# Reviewing a minibinder against a sensor of an ECF-type sigma factor

The target is a protein annotated as a sensor of an ECF-type sigma factor.

Target sequence: MNNFVKYIILTLLIVAGAKAYSQPPASFRNSKGNFSPYKKIETARENYIDRQLDLSDDESAKFWPLYRQYSQEINSVRKLKRQNMLNNRSKDQIDKDLLYDQQLVDIKRKYTQEFSKILPQAKVNLVFRSESEFRDELIKIYRERGTPD

The site is largely helical, combining the target's hydrophobic N-terminal helix with surfaces further along the chain. The binder has 73 residues and four helices.

Starting binder: SPSERAEERLIEALTEAALKYAKKEGNPVGTRLAKKALRELRKDPRESARELKKHYSIESITALLAELRAGAQ

Predicted structure:
Amino acid sequence: MNNFVKYIILTLLIVAGAKAYSQPPASFRNSKGNFSPYKKIETARENYIDRQLDLSDDESAKFWPLYRQYSQEINSVRKLKRQNMLNNRSKDQIDKDLLYDQQLVDIKRKYTQEFSKILPQAKVNLVFRSESEFRDELIKIYRERGTPD
Amino acid sequence: SPSERAEERLIEALTEAALKYAKKEGNPVGTRLAKKALRELRKDPRESARELKKHYSIESITALLAELRAGAQ
């Protein structure tokens, strides 16, 4: 593990641990006392997509359970891909990385078909465009932290 | 590349926010560790960003930074 990564992870643990007997900041806990900043971003992404799609009540009722299944499958594979990158002495690391990339494509293809069963094609296209826009907006926010590049 | 520079700035912002938060909370161990992290980052920003991304997605780093900045205010 790189020295930078070691120190920054330890910093975050010490900061959270320093409040063990008081209410920790909401950013370091969720409903079960586990840190989950990813849930806040996931909720923000869903809210952004919802605003872009302007779904009817029927469309919304069918779409959101399906989108959450899609998101869960994508995130599971992304986690495996990241874990494989940490295993850089493994002789099969490259082959596994390619396998995970293929799985991500297959998942997207599968759910594009499923979304097409319940949404017009224009709204299906907008789902994926909205995801890309949300990611770009996140990157833009951090590049513009008040200091010009 | 512009994308790589944006990611490096994100990682630096996270580290600076962690330092600011540790100082505000009066946490000397956290402050010392954050200073060490910032020093190591500045030695090789590209390598540091690449290594951190093996552990956290850009979305997760984004969420952490936002929370640290909110807590430091």

All structures and outcomes here are computed, with no affinity measurement behind them. Each round mutates the parent, the best binder so far, and is judged against it.

## The target's N-terminal helix and Tyr142

Round 1 tests E40K+R69I, and the modelled interface deteriorates. In the parent, binder Glu40 lies against target Asn3, Phe4 and Tyr7, while binder Arg69 only grazes target Tyr142 and Arg145. The variant cannot be placed reliably, and neither mutation can be blamed alone.

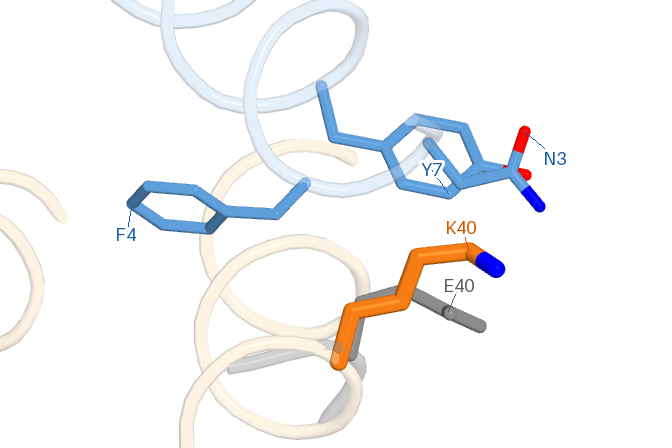
E40K near target Asn3, Phe4 and Tyr7, overlaid on the parent's pose, with the old side chain gray, the new one orange and target residues blue. Dashes in these pictures mark polar contacts in a single prediction; the text counts only contacts that most of the models share.

In round 2, Y21E+E40N ranks lower, also without a dependable pose. Binder Tyr21 normally covers target Val15, a nonpolar surface that glutamate may suit poorly. Position 40 loses its negative charge too, so the cause stays open.

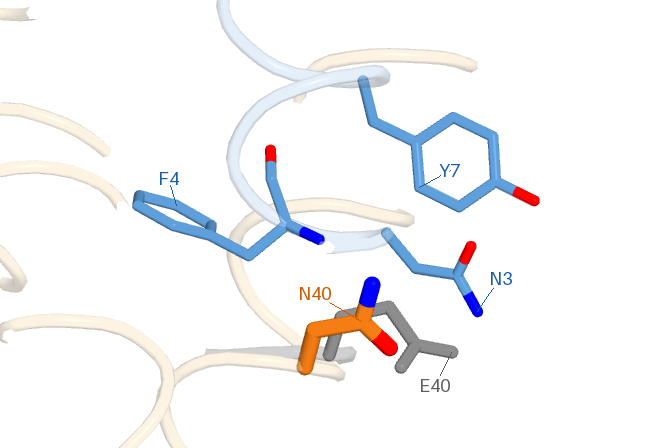
E40N overlaid on the parent's pose, with target Asn3, Phe4 and Tyr7.

Round 3 brings A66I, which is predicted to boost binding. Alanine in binder helix 4 scarcely reaches target Tyr142, whereas isoleucine meets both it and target Ile41, probably filling spare hydrophobic space. Nearby, binder Ile58, Thr62 and Leu64 gain contacts with target Arg135, Ile41 and Phe28, respectively. This variant becomes the parent.

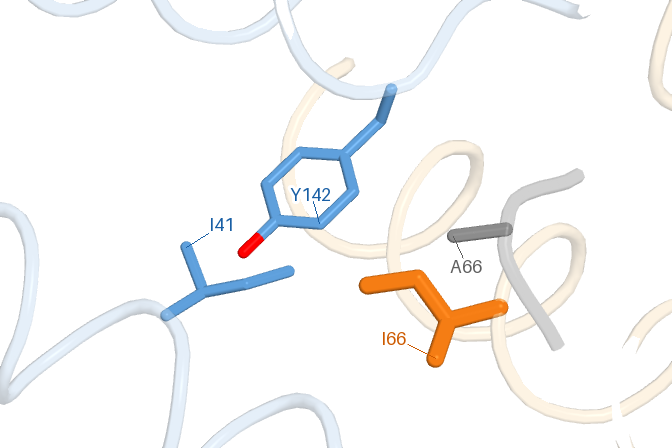
A66I with target Ile41 and Tyr142.

With L52V+Y56H in round 4, predicted affinity decreases sharply. Binder Leu52, in helix 3, rests against target Phe4 and Val5, and loop residue Tyr56 brushes target Ile9 and Arg82. No trustworthy pose emerges. Valine's shorter reach and lower helix propensity could matter, as could the smaller, more polar histidine.

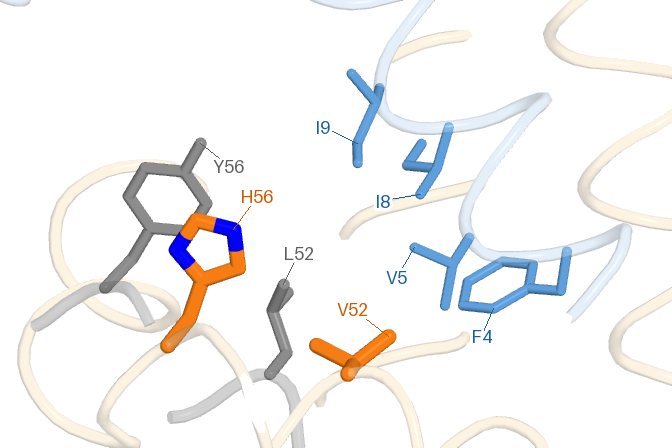
L52V+Y56H with target Phe4, Val5, Ile8 and Ile9.

Round 5, E40D, leaves the ranking about level. Aspartate retains the contacts with target Phe4 and Tyr7 and hydrogen-bonds to the backbone of target Asn3. Binder Ser48 gains a hydrogen bond to target Asn2, while binder Glu51 loses touch with it. The shorter acid is tolerated but not adopted in this round.

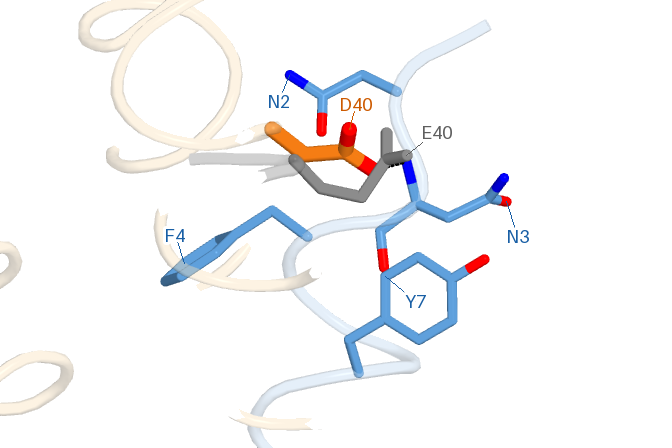
E40D with target Asn2, Asn3, Phe4 and Tyr7.

L41F, in round 6, makes little difference to predicted binding, and the parent stands. Both side chains contact target Phe4 from binder helix 2, suggesting that either large hydrophobe serves. Elsewhere, binder Ile58 loses target Arg135.

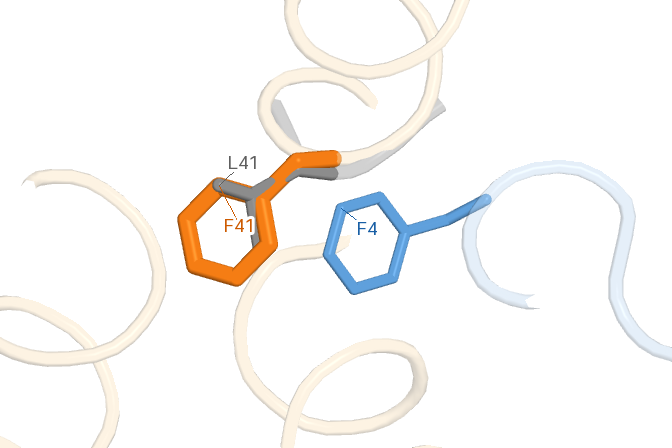
L41F beside target Phe4.

The round 7 variant, K36M+L41A, is less likely to bind, by the model. It replaces the binder lysine lying along target Tyr7 and trims the leucine against target Phe4. Lost hydrophobic bulk is a plausible cause, but the pose is uncertain and the mutations are not separated.

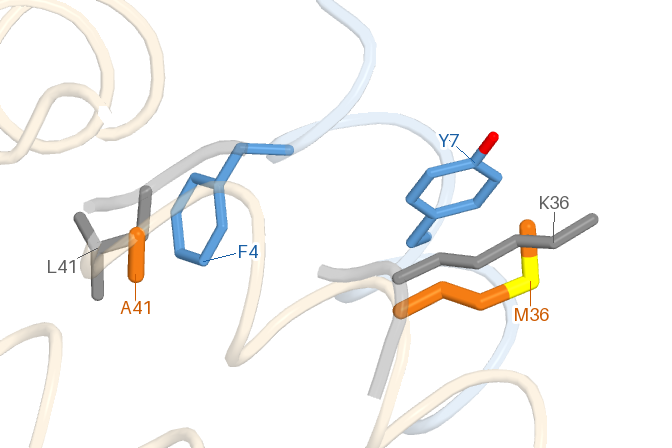
K36M+L41A with target Phe4 and Tyr7.

Round 8's L10A+L33A is predicted to diminish binding. In the parent, binder Leu10 touches target Ile139, and binder Leu33 touches target Leu10 and Thr11. Alanines probably leave gaps at the interface or within the binder, though no reliable pose shows where.

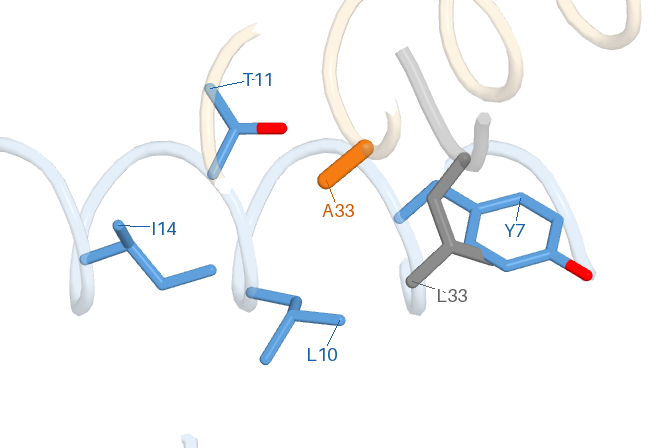
L33A with target Tyr7, Leu10, Thr11 and Ile14.

## Along the binder's helices

In round 9, L65D ranks about the same and is not retained. Leucine's nonpolar contact with target Tyr142 gives way to a hydrogen bond. Binder Glu67 gains a salt bridge to target Lys40, while binder Ile58 and Thr62 lose target Arg135 and Ile41, respectively. These changes may roughly cancel.

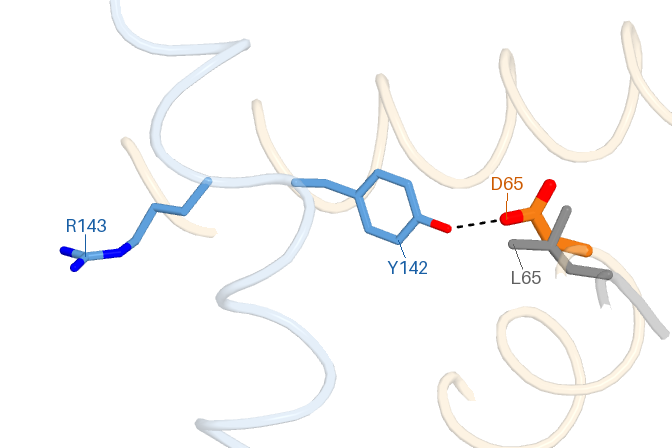
L65D with target Tyr142 and Arg143.

The modelled interface deteriorates with E16K+A63R in round 10, and the binder's placement becomes uncertain. Binder Glu16 has no persistent target contact, but binder Ala63 sits against target Pro37. Arginine may crowd that spot, and both mutations add positive charge near a lysine- and arginine-rich target.

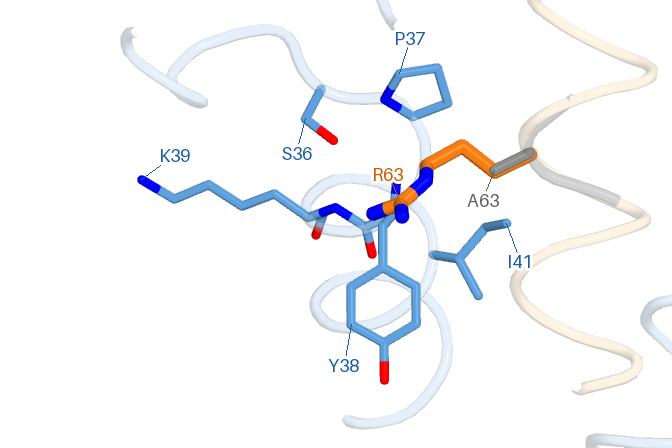
A63R overlaid on the parent's pose, with target Pro37, Tyr38 and Ile41.

Round 11, A13R+Y21I, leaves predicted affinity essentially unchanged, so the parent stays. Unlike alanine, binder Arg13 reaches target Arg143 and Gly146, hydrogen-bonding to the former's backbone. Binder Ile21 preserves the contact with target Val15. Losses elsewhere, at target Phe4, Thr11 and Phe28, may offset the additions.

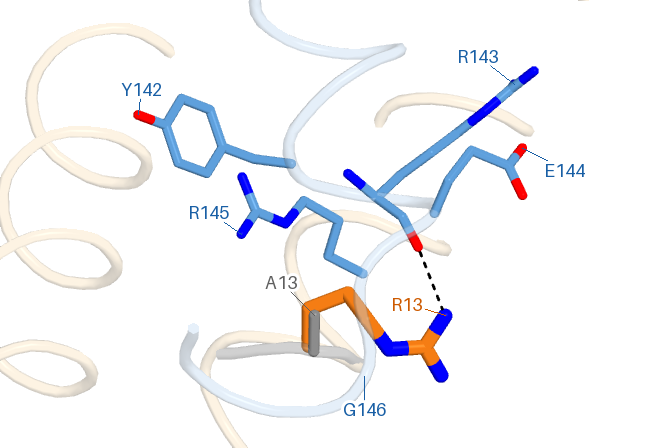
A13R with target Tyr142, Arg143 and Gly146.

E25D+L52P ranks far lower in round 12. Binder Glu25 has no lasting target contact, whereas proline replaces the leucine against target Phe4 and Val5 and probably disrupts helix 3. The pose is unresolved. Both large setbacks so far remove Leu52, although each includes another mutation.

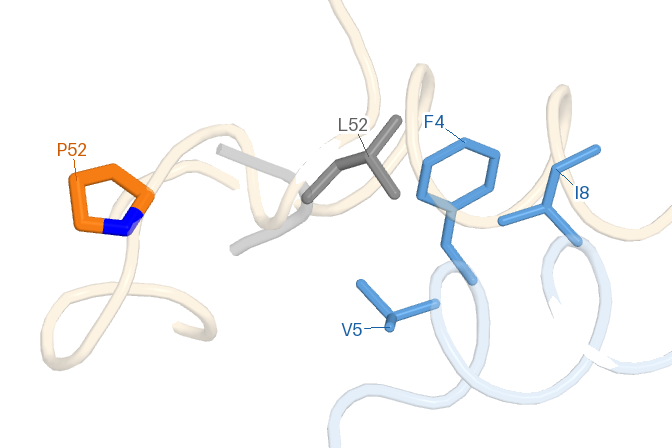
L52P overlaid on the parent's pose, with target Phe4, Val5 and Ile8.

Predicted affinity decreases with round 13's E16V+K36W, which also yields no convincing pose. Tryptophan may fit poorly where binder Lys36 meets target Tyr7. Alternatively, valine could weaken binder helix 1, even though Glu16 makes no regular contact with the target.

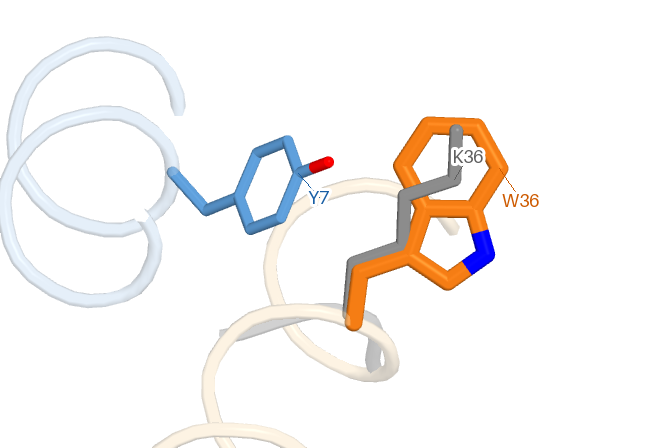
K36W overlaid on the parent's pose, beside target Tyr7.

In round 14, L68R is predicted to diminish binding. The binder's leucine lightly touches target Leu12 and Val15. Arginine contacts Leu12 but brings its charge close to target Lys19, so repulsion is a likely contributor. Binder Thr15 and Leu64 also lose target Phe4 and Phe28, respectively.

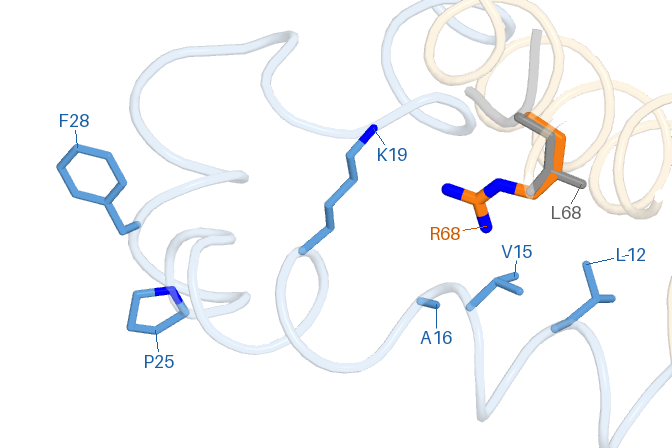
L68R with target Leu12, Val15 and Lys19.

## The target's Arg82 and its neighbors

Round 15 introduces E25Q+S60E, and the modelled interface improves greatly. Where binder Ser60 only skims target Tyr38, glutamate contacts Tyr38 and Gln23 and forms a salt bridge with target Arg82. Binder Gln25, at a previously unengaged position, touches target Val15 and hydrogen-bonds to its backbone. Charge pairing and the new hydrogen bond could both contribute. The pair is carried into the new parent.

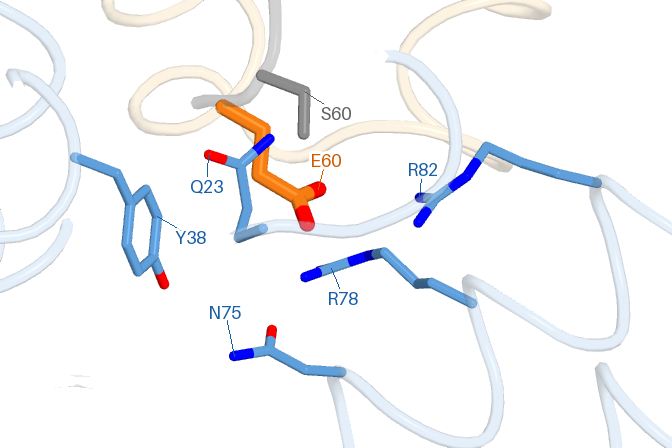
S60E with target Gln23, Tyr38, Arg78 and Arg82.

After E59K+E60K in round 16, the design is much less likely to bind, by the model. The parent's Glu59 forms a salt bridge with target Arg45 and contacts target Ile41 and Arg135, while its Glu60 pairs with target Arg82. Neither lysine holds a stable contact, and the pose shifts. This fits repulsion from the target's arginines.

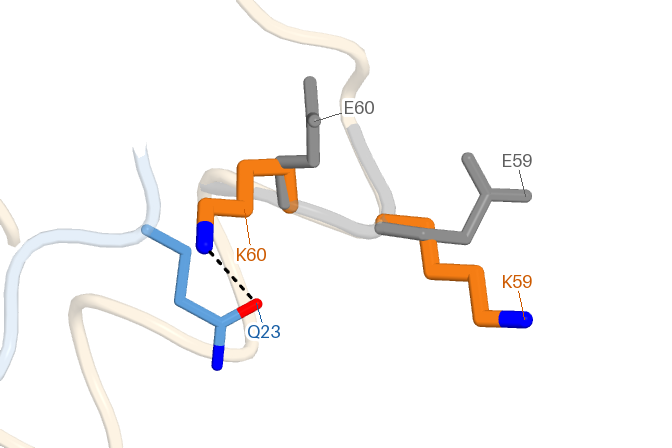
E59K+E60K with target Gln23, the parent overlaid on the variant's pose.

Round 17 combines E40D+H55Y, and predicted affinity increases. Binder Asp40 keeps contact with target Phe4 and Tyr7 and adds backbone-mediated hydrogen bonds with target Asn2 and Asn3. Binder Tyr55, like histidine, contacts target Val5, Lys81, Arg82 and Met85 and retains a backbone hydrogen bond to Arg82. Binder Glu59 gains a salt bridge to target Arg135. E40D alone was neutral in an earlier parent, hinting that the larger ring helps, but H55Y is never tested alone. Both mutations are kept.

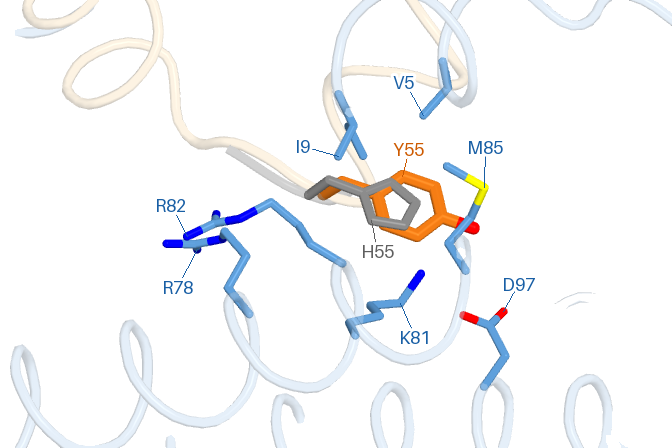
H55Y with target Val5, Lys81, Arg82 and Met85.

## The assembled interface

The best design carries E25Q+E40D+H55Y+S60E+A66I. It ranks far higher than the start, and its interface is predicted with confidence.

Final binder: SPSERAEERLIEALTEAALKYAKKQGNPVGTRLAKKALRDLRKDPRESARELKKYYSIEEITALLIELRAGAQ

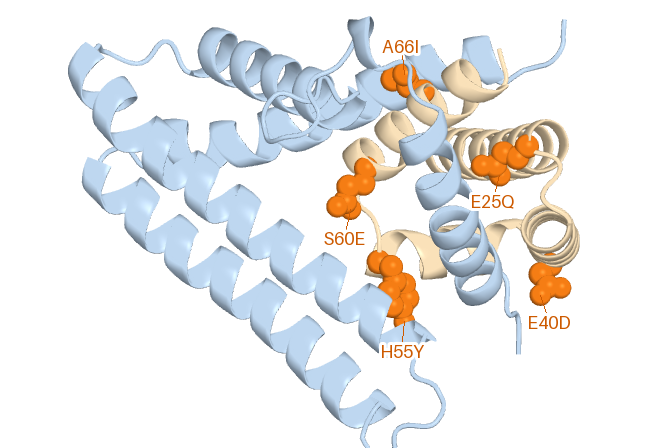
The final complex, with the target pale blue, the binder pale orange and side chains that differ from the start as orange spheres.

The predictions favor hydrophobic cover for the target's N-terminal helix, especially Phe4, Val5 and Tyr7. Keep binder Leu33 and Leu52, with leucine or phenylalanine at 41. Either acid serves at binder position 40, Gln25 can reach the backbone of target Val15, and Tyr55 spans target Val5 and the surface around Arg82.

On binder helix 4, they favor acids at 59 and 60, facing target Arg45 and Arg135, and Arg78 and Arg82, respectively. Isoleucine at 66, against target Tyr142 and Pro37 in the final model, is the only mutation that improves the ranking when tested alone.

The predictions argue against lysines at binder positions 59 and 60 together, and against arginine at 68. On the weaker evidence of paired mutations, also avoid shrinking binder Leu10, Leu33 or Leu41 to alanine, replacing Lys36 or Leu52, removing the acid at 40, or putting a bulky cation at 63.